The surface that this binder covers is formed mostly by helices, with a short loop stretch at one edge. Nonpolar side chains make up much of it, and charged and polar groups sit among them. It belongs to a lysozyme inhibitor LprI family protein from Kosakonia pseudosacchari, and the sequence shown may be only one domain of that protein. The binder was a nanobody, a single antibody domain that reaches its target mainly through three loops: CDR1, CDR2 and CDR3. Structures and outcomes alike were computed; none of the effects described here has been measured in an experiment.

Target sequence: MAQSNNELAAWDRSVTDAYTIQLQQQQEIDPADKTALAGMKAAQRDWLKKRNQCQTDAACLTKSMQQRSFELVSKIQ

Starting nanobody sequence: QVQLQESGGGLVQAGGSLRLSCAASGRIRYFLGMGWFRKAPGKEREFVAAIGTASGDTYYADSVKGRFAFSRDNAKNTVYLQMNSLKPEDTAVYYCVAGNPLGPLYPVPSQYDYWGQGTQVTVSS

Structure prediction before any mutation:
């Protein structure tokens, strides 16, 4: 309804899409490397815990998702 | 690297249709987004349409909604822009783009690192 809700959804999708692409890239580089894949999944879970400390604070959530999106995109090759 | 090559431009009468194609080489499926921008003489580059490569969600400028349709063929590593109900104001050079648009920034040109050479679309009245 408000513009901030649409923006939060866009940033949430940005994190999800970047994470999905990162996993796909890792599977193509070395599908047998379970350690790398497990590390990526653990990092995402840890990031989610930290983001959720924002509760309903839209500015906190937006900043967290912006930073994570940039971090993930920097690893796409 | 990534190379983008547009085709399908041309001259068409108002009300007509054209289909633009963009063939991509390289690791195009690892970009978050692909899209189309256009530039008419005397105007700044204008966002037309984009797709999120992981989600498949499409985004359109208000001026083209309902008339243009974005699609892609992953098997051919190709994206398309179907342009219907063309108007003279659609006359422009159309550029295929690829990059990593973040958040709501799909319409922002600086989010796209790769740009094709452009294909001319001319709509006569």
């Amino acid at each position: 309804m408000a513009q901030s809700n649409n923006e939060l959804a866009a940033w949430d999708r940005s994190v999800t899409d970047a994470y999905t692409i990162q996993l796909q890239q890792q599977q193509e580089i070395d599908p047998a490397d379970k350690t790398a894949l497990a590390g990526m999944k653990a990092a995402q879970r840890d990031w989610l815990k930290k983001r959720n400390q924002c509760q309903t604070d839209a500015a906190c959530l937006t900043k967290s998702m912006q930073q994570r999106s940039f971090e993930l995109v920097s690893k796409i090759q | 690297q990534v190379q983008l090559q547009e085709s399908g431009g041309g001259l068409v009468q108002a009300g007509g249709s054209l289909r633009l194609s963009c063939a991509a080489s390289g690791r195009i499926r690892y970009f978050l987004g692909m899209g189309w921008f256009r530039k008419a003489p005397g105007k700044e580059r204008e966002f037309v349409a984009a797709i999120g490569t992981a989600s498949g969600d499409t985004y359109y400028a208000d001026s083209v909604k309902g008339r243009f349709a974005f699609s892609r063929d992953n098997a051919k590593n190709t994206v398309y822009l179907q342009m219907n109900s063309l108007k003279p104001e659609d006359t422009a050079v159309y550029y295929c783009v690829a990059g990593n648009p973040l958040g709501p920034l799909y319409p922002v040109p600086s989010q796209y690192d790769y740009w094709g050479q452009g294909t001319q679309v001319t709509v006569s009245s």

Residues are numbered sequentially along each chain as shown. On the target, W11, A18, I21, F70 and V73 supplied nonpolar surface, while R13, D17 and E28 supplied charge. In the starting model, the binder's CDR1 placed R29 in a salt bridge with the target's E28, and its L32 against the target's D17, A18, I21 and V73. From CDR2, the binder's D57 formed a salt bridge with the target's R13. In CDR3, the binder's L102 packed against the target's W11, S69, F70 and V73, P104 lay against A10 and W11, and the backbone of G103 hydrogen-bonded to S14.

The first variant carried three replacements: Y30L in CDR1, and G52L and A54V in CDR2. The binder's Y30 had packed against the target's I21, Q24, Q25 and E28, with a hydrogen bond to E28. G52 had no lasting contact, and A54 packed against the target's D17, T20 and I21.

The combination was a better predicted binder than the starting design, so all three replacements were carried forward in a new parent sequence. L30 kept its packing on I21, Q24 and Q25 but gave up E28; L52 lightly met R13, and V54 held the same three neighbors as before. The added nonpolar surface in CDR2 may have helped, though the three effects cannot be separated.

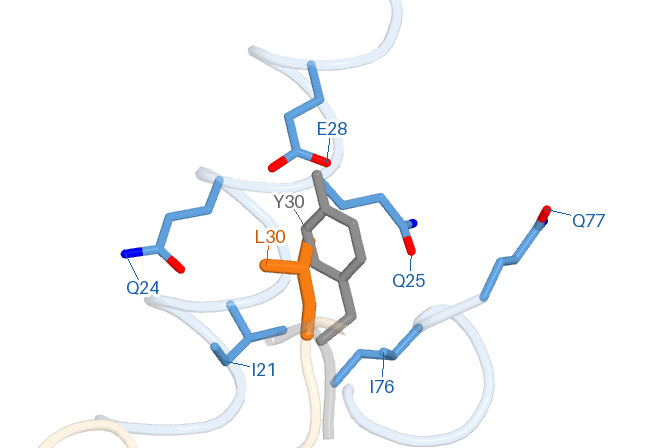
Close-up of Y30L near the target's I21, Q24, Q25 and E28, with the old side chain in gray, the new one in orange and the target's residues in blue. These views use one predicted model apiece and draw its polar contacts as dashes; only those that persist from model to model count as bonds in the text.

The next variant combined R27Q in CDR1, V54N in CDR2 and G103V in CDR3. In the parent sequence, R27 made slight contact with the target's Q77, V54 packed against D17, T20 and I21, and the backbone of G103 hydrogen-bonded to S14.

The predicted effect was negative, and the parent sequence stayed as it was. The whole binder was modelled in a different position: Q27 now grazed the target's K41, N54 its N52, and V103 packed against its Q55 and T56. Polar N54 was probably a weaker match than valine for the original nonpolar patch, but the shift prevents any one replacement from being blamed.

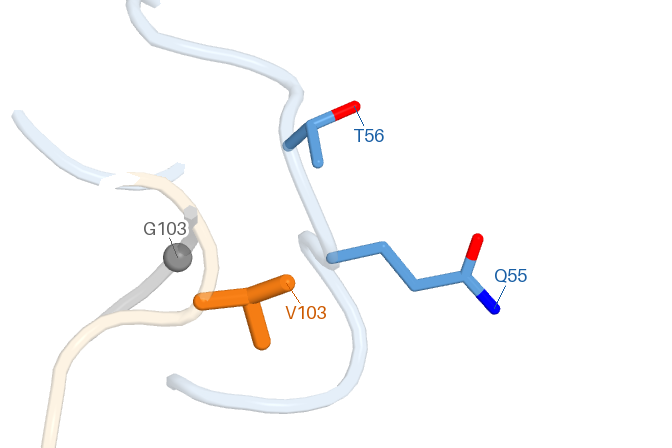
Close-up of G103V, with the old binder laid onto the new pose, beside the target's Q55 and T56.

A single replacement, L105H, was then made in CDR3. The parent's L105 only brushed the target's W11.

This change was predicted to be beneficial, and H105 joined the parent sequence. The new side chain packed firmly against W11, and L52 also settled against R13, although L102 lost its contact with V73. Histidine's aromatic ring probably suited the aromatic tryptophan.

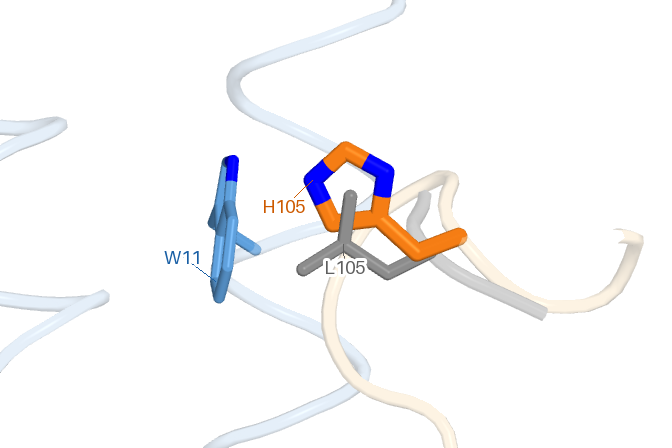
Close-up of L105H beside the target's W11.

Another triple variant brought R29H and F31H into CDR1 and G103M into CDR3. By this stage the parent's R29 made only light contact with the target's I76 and Q77, and F31 touched I21 just as lightly. The backbone of G103 still hydrogen-bonded to S14.

It was predicted to be strongly deleterious, and the parent sequence was retained. The model gave no reliable placement, so new contacts cannot be read for any of the three residues. The much bulkier methionine may have crowded the site of G103, but the histidines could equally have contributed.

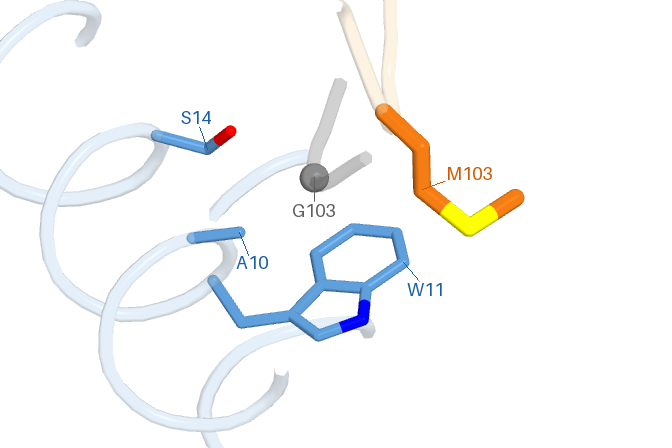
Close-up of G103M, with the variant laid onto the earlier design's pose, near the target's A10, W11 and S14.

V54A tested the CDR2 position alone. V54 packed against the target's D17, T20 and I21, and alanine would keep a nonpolar side chain but a smaller one.

The variant was a poorer predicted binder, and valine stayed in the parent sequence. A54 kept only D17, and the neighboring L30 lost its packing on I21, while L32 gained V73. Alanine's smaller size probably left less nonpolar surface to cover the target here.

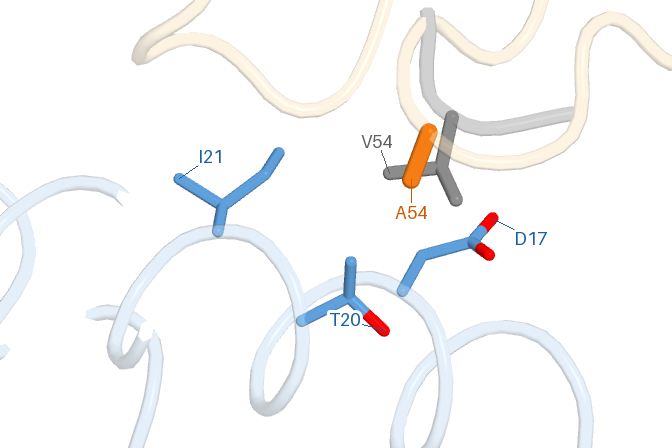
Close-up of V54A near the target's D17, T20 and I21.

Three neighboring CDR3 positions changed together in P101L, G103M and P104W. P101 lightly touched the target's S14, G103 hydrogen-bonded to S14 through its backbone, and P104 packed against A10 and W11.

This variant was predicted to be severely damaging, so nothing was carried forward. Its modelled placement was too uncertain to assign new contacts. All three new side chains were larger, and crowding is a plausible cause, but the result cannot be divided among them.

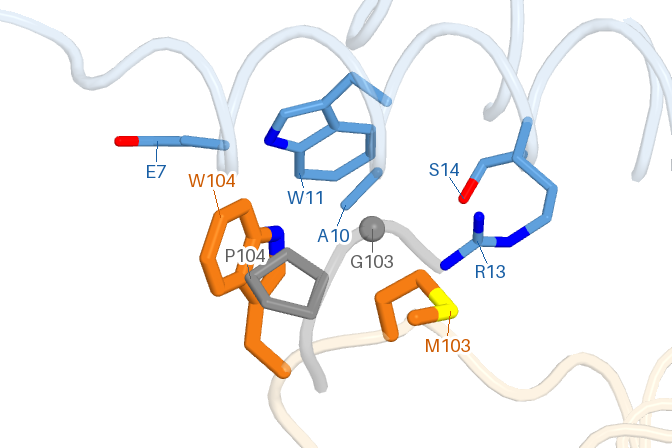
Close-up of P104W and G103M near the target's A10, W11, R13 and S14.

The following variant joined Y59A in CDR2 with N100Q and H105Q in CDR3. The parent's Y59 lightly touched the target's R13, N100 packed against V73, and H105 packed against W11.

Overall, the set was predicted to be neutral, and the parent sequence did not change. A59 lost the slight contact with R13, whereas Q100 still packed on V73 and Q105 on W11. Glutamine is longer than asparagine but equally uncharged and polar, which may explain why position 100 kept its contact.

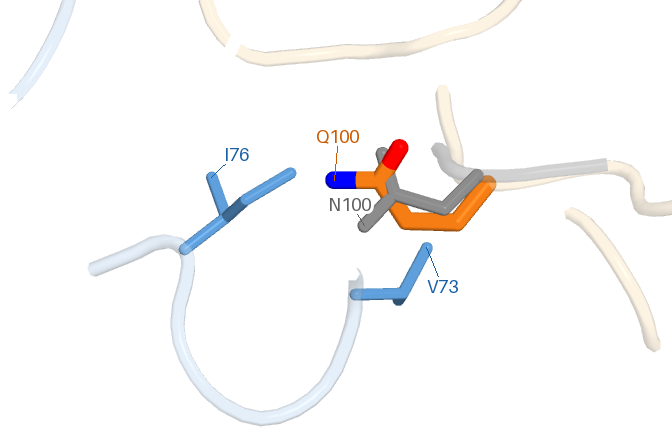
Close-up of N100Q near the target's V73 and I76.

I28E placed a negative charge in CDR1, at a position where I28 had no steady contact with the target.

The replacement was predicted to be tolerated, neither improving nor harming binding appreciably, and I28 remained in the parent. E28 of the binder made no steady contact either, though the binder's L102 regained packing on the target's V73. The position's distance from the target probably left the new charge with little influence.

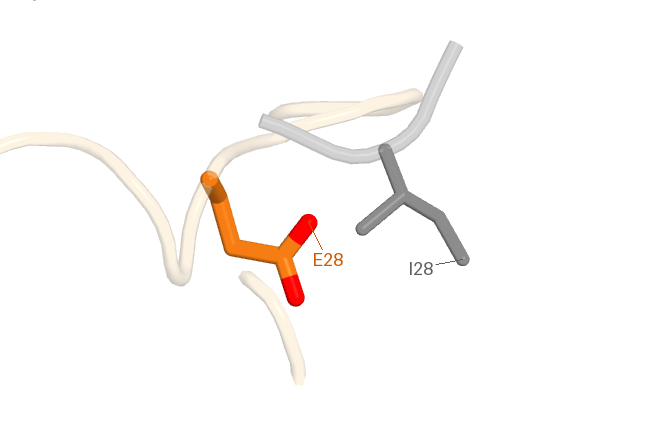
Close-up of I28E, with the old binder laid onto the new pose and no target residue close enough to be drawn.

L32I in CDR1 was next combined with H105L and V108E in CDR3. L32 packed against the target's D17, A18 and I21, H105 packed against W11, and V108 had no steady contact.

The result was about level with the parent sequence, which was kept. I32 held D17 and A18 but exchanged I21 for I76; L105 fell back to a slight touch on W11, and E108 stayed free of steady contact. L102 gained F70 and V73, which may have offset the weaker contact at W11.

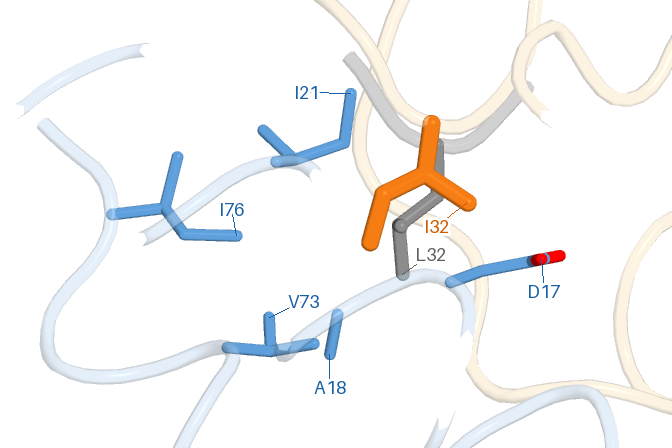
Close-up of L32I near the target's D17, A18, I21, V73 and I76.

Two CDR1 replacements, I28L and L30A, were paired with G103R in CDR3. I28 lacked a steady contact, L30 packed against the target's I21, Q24 and Q25, and the backbone of G103 hydrogen-bonded to S14.

The predicted effect was strongly negative, and the parent sequence stood. No trustworthy arrangement emerged, so the fate of each contact is unknown. A smaller residue at position 30 and a large, charged one at 103 could each have hurt, but the variant does not separate them.

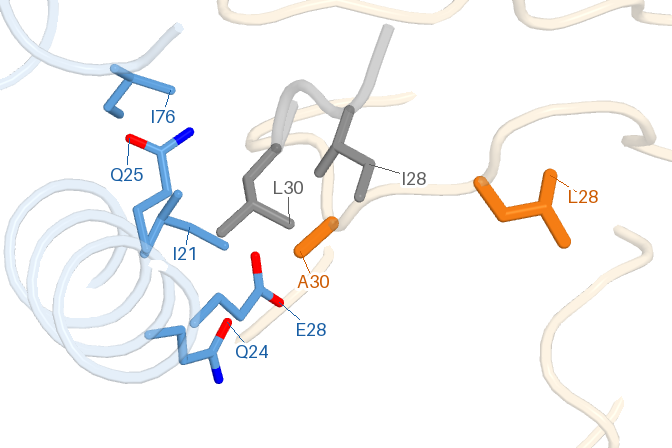
Close-up of L30A and I28L near the target's I21, Q24, Q25 and E28.

Another variant carried L52G and V54I in CDR2, together with V108D in CDR3. L52 packed against the target's R13, V54 against D17, T20 and I21, and V108 against nothing steadily.

Together these replacements made a poorer predicted binder, and none was adopted. G52 lost R13, while I54 kept all three of valine's neighbors; D108 made no steady contact, and L102 gained V73. The lost side chain at position 52 is a likely contributor, since glycine has no nonpolar side chain to offer, but it was not tested alone.

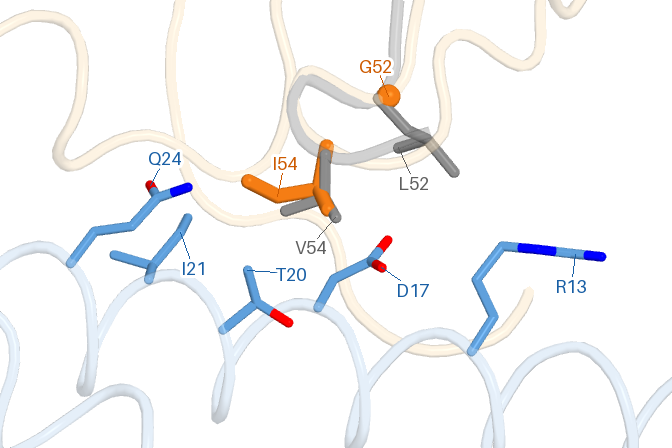
Close-up of V54I and L52G near the target's R13, D17, T20 and I21.

P101N was a lone replacement in CDR3, where P101 made slight contact with the target's S14.

Despite its modest look, it was predicted to be highly deleterious, and proline was retained. N101 touched S14 just as lightly, and L102 even gained V73, so the contacts do not explain the loss. Proline restricts the backbone more than asparagine does, so a change in the loop's flexibility is one possibility.

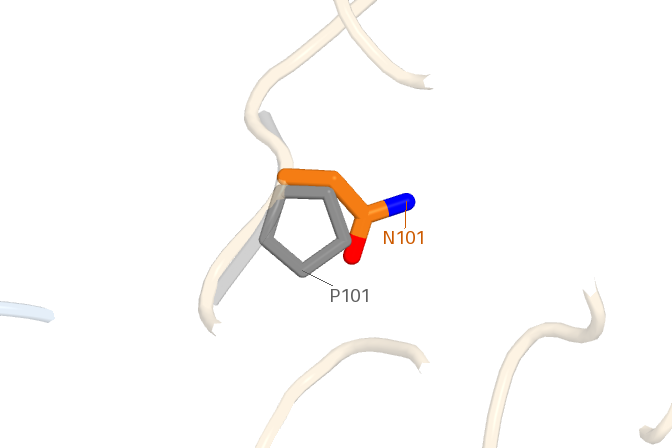
Close-up of P101N, with no target residue close enough to be drawn.

F31I in CDR1 was then grouped with N100T and G103Y in CDR3. F31 lightly touched the target's I21, N100 packed against V73, and the backbone of G103 hydrogen-bonded to S14.

This was a far poorer predicted binder, leaving the parent sequence in place. The variant had no dependable pose from which to read contacts. Tyrosine is far larger than glycine and may have been hard to fit at position 103, but its share of the loss is unresolved.

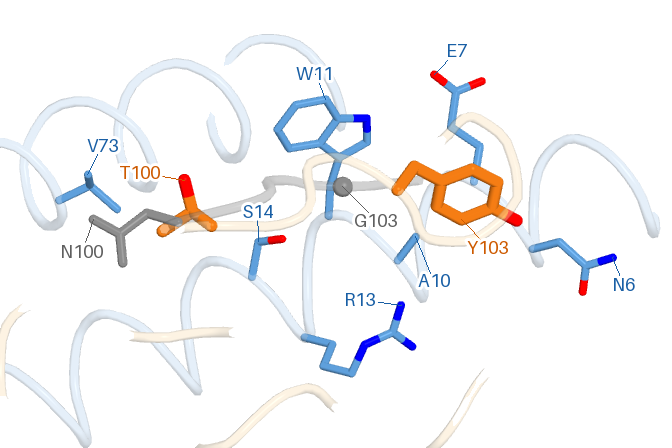
Close-up of G103Y and N100T, with the variant laid onto the earlier design's pose, near the target's W11, R13, S14 and V73.

V54H and Y59F in CDR2 were combined with P104I in CDR3. V54 packed against the target's D17, T20 and I21; Y59 grazed R13; and P104 packed against A10 and W11.

The combination was predicted to be very damaging and was not kept. H54 lost T20, F59 still grazed R13, and I104 left A10 and W11 to pack against E7. Losing contact with two nonpolar residues at position 104 probably mattered, although the polar histidine may also have cost something.

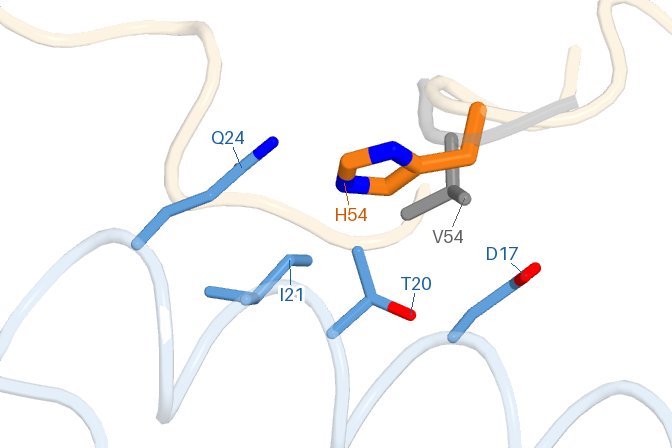
Close-up of V54H near the target's D17, T20, I21 and Q24.

R29K exchanged one positively charged residue for another in CDR1. R29 lightly touched the target's I76 and Q77.

The replacement was predicted to be neutral, so arginine stayed. K29 kept only the slight contact with Q77, while L102 gained V73. Preserving the positive charge may have helped make the exchange tolerable.

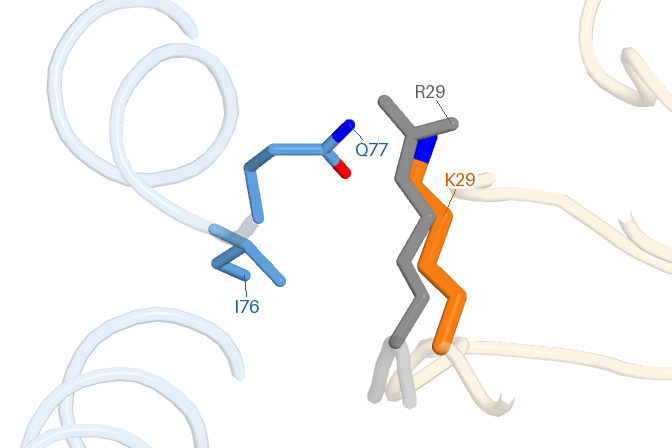
Close-up of R29K near the target's I76 and Q77.

The next set comprised L52V in CDR2 and L102H and G103S in CDR3. L52 packed against the target's R13, L102 against W11 and S69, and the backbone of G103 hydrogen-bonded to S14.

The predicted outcome was much worse than that of the parent sequence, which remained unchanged. V52 moved its packing to D17. H102 met F70 and V73 and formed a backbone hydrogen bond to S69, while S103 packed on W11. N100 traded V73 for I76, and H105 lost W11. Replacing nonpolar L102 with a more polar residue probably weakened this nonpolar area, but the other two changes may share the cost.

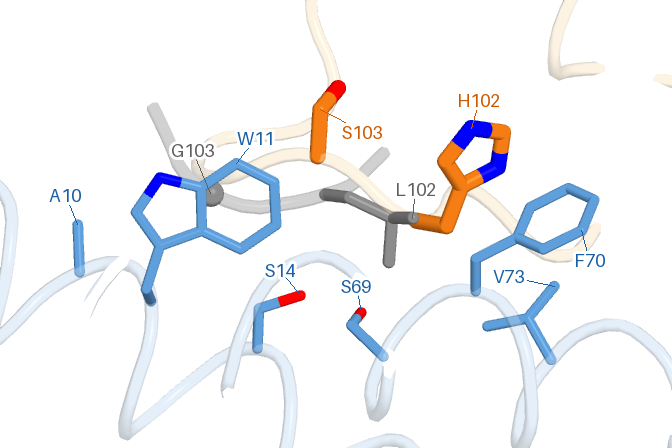
Close-up of L102H and G103S near the target's W11, S14, S69, F70 and V73.

A further variant combined I28V and F31Q in CDR1 with D113K at the far end of CDR3. Neither I28 nor D113 had a steady contact, and F31 only lightly touched the target's I21.

Its predicted effect was positive, and all three replacements entered the parent sequence. V28 and K113 still made no steady contact, and Q31 lightly met I76 and Q77. L102 gained F70 and V73, while L32 lost D17. Polar glutamine may suit the area near Q77, but the contacts do not show which replacement produced the gain.

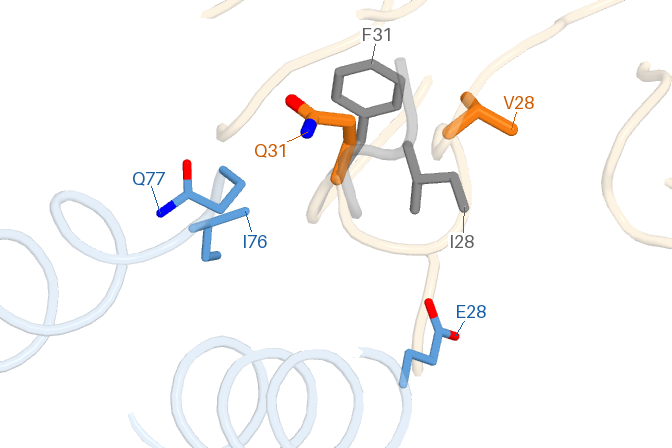
Close-up of F31Q and I28V near the target's E28, I76 and Q77.

P107D introduced a negative charge into CDR3 at a position with no steady target contact.

The variant was predicted to be tolerated, with no meaningful change, and P107 was kept. D107 also made no steady contact, in keeping with a position that has little direct role at the interface.

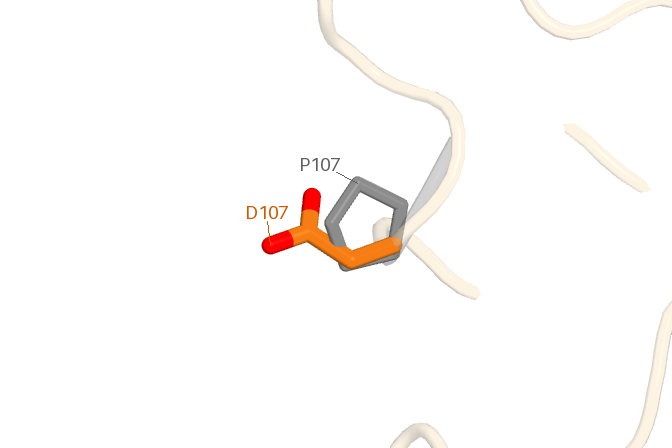
Close-up of P107D, with no target residue close enough to be drawn.

V108L enlarged a nonpolar side chain in CDR3, again where the parent residue had no steady contact.

It matched the parent sequence in predicted binding, and V108 was retained. L108 found no steady contact, so its extra size probably had little at the target to act upon.

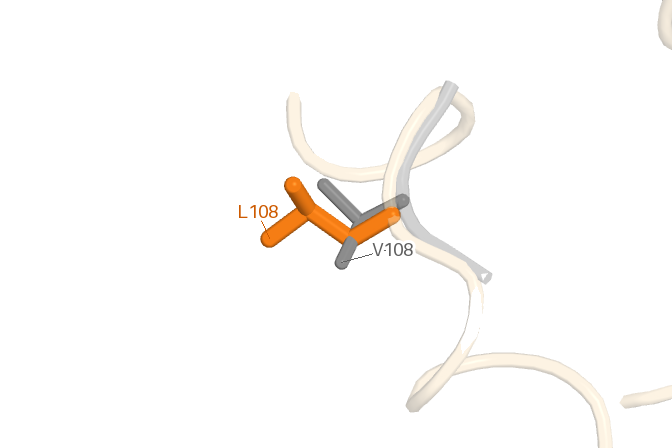
Close-up of V108L, with no target residue close enough to be drawn.

The best design overall was therefore the parent sequence formed when I28V, F31Q and D113K were added to Y30L, G52L, A54V and L105H. It was a far better predicted binder than the starting nanobody, though its modelled interface carried only moderate confidence.

Best design sequence: QVQLQESGGGLVQAGGSLRLSCAASGRVRLQLGMGWFRKAPGKEREFVAAILTVSGDTYYADSVKGRFAFSRDNAKNTVYLQMNSLKPEDTAVYYCVAGNPLGPHYPVPSQYKYWGQGTQVTVSS

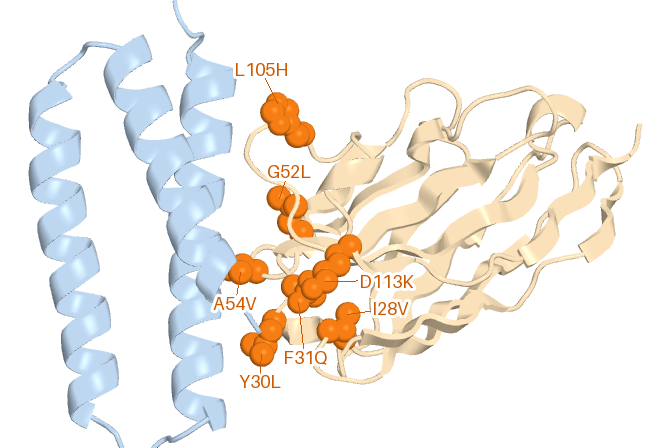
The whole complex, with the target in pale blue, the binder in pale orange, and the side chains that differ from the starting design shown as orange spheres.

In that model, the binder's R27 and R29 both formed salt bridges with the target's E28. The predictions favored positive charge on this side of CDR1: lysine was tolerated at position 29, whereas the losses with R27Q and R29H came in combinations. Nearby, L30 packed against I21 and Q25, and L32 against A18, I21 and V73. Nonpolar side chains suited both positions, with isoleucine at 32 tolerated in a combination.

In CDR2, the clearest preference was for valine at position 54, facing the target's D17, T20 and I21. Alanine was poorer when tested alone; asparagine, isoleucine and histidine appeared only in losing combinations. Leucine at 52 packed against R13, and both variants that replaced it fared worse, though neither isolated its role. Y59 hydrogen-bonded to R13 in the best model, yet its change to alanine was tolerated alongside two other replacements.

In CDR3, L102 covered the target's W11, S69, F70 and V73, favoring a large nonpolar residue there. P104 and H105 also packed on W11. Histidine improved position 105 when introduced alone, but glutamine and leucine were tolerated in later combinations, so the preference is not strict. N100 packed on V73, and glutamine was tolerated there in company with other changes.

The predictions also favored leaving P101 alone, since asparagine was strongly damaging by itself. G103 deserves similar caution: its backbone hydrogen-bonded to R13 and S14, and all six variants that replaced it lost, although every one carried other changes. Positions without steady contact, such as 107 and 108, accepted single replacements with little effect. For this target, the predictions favor a binder that keeps nonpolar cover over I21, W11, F70 and V73, positive charge near E28, and a compact glycine beside S14, while avoiding smaller or polar substitutes at the center of that nonpolar cover.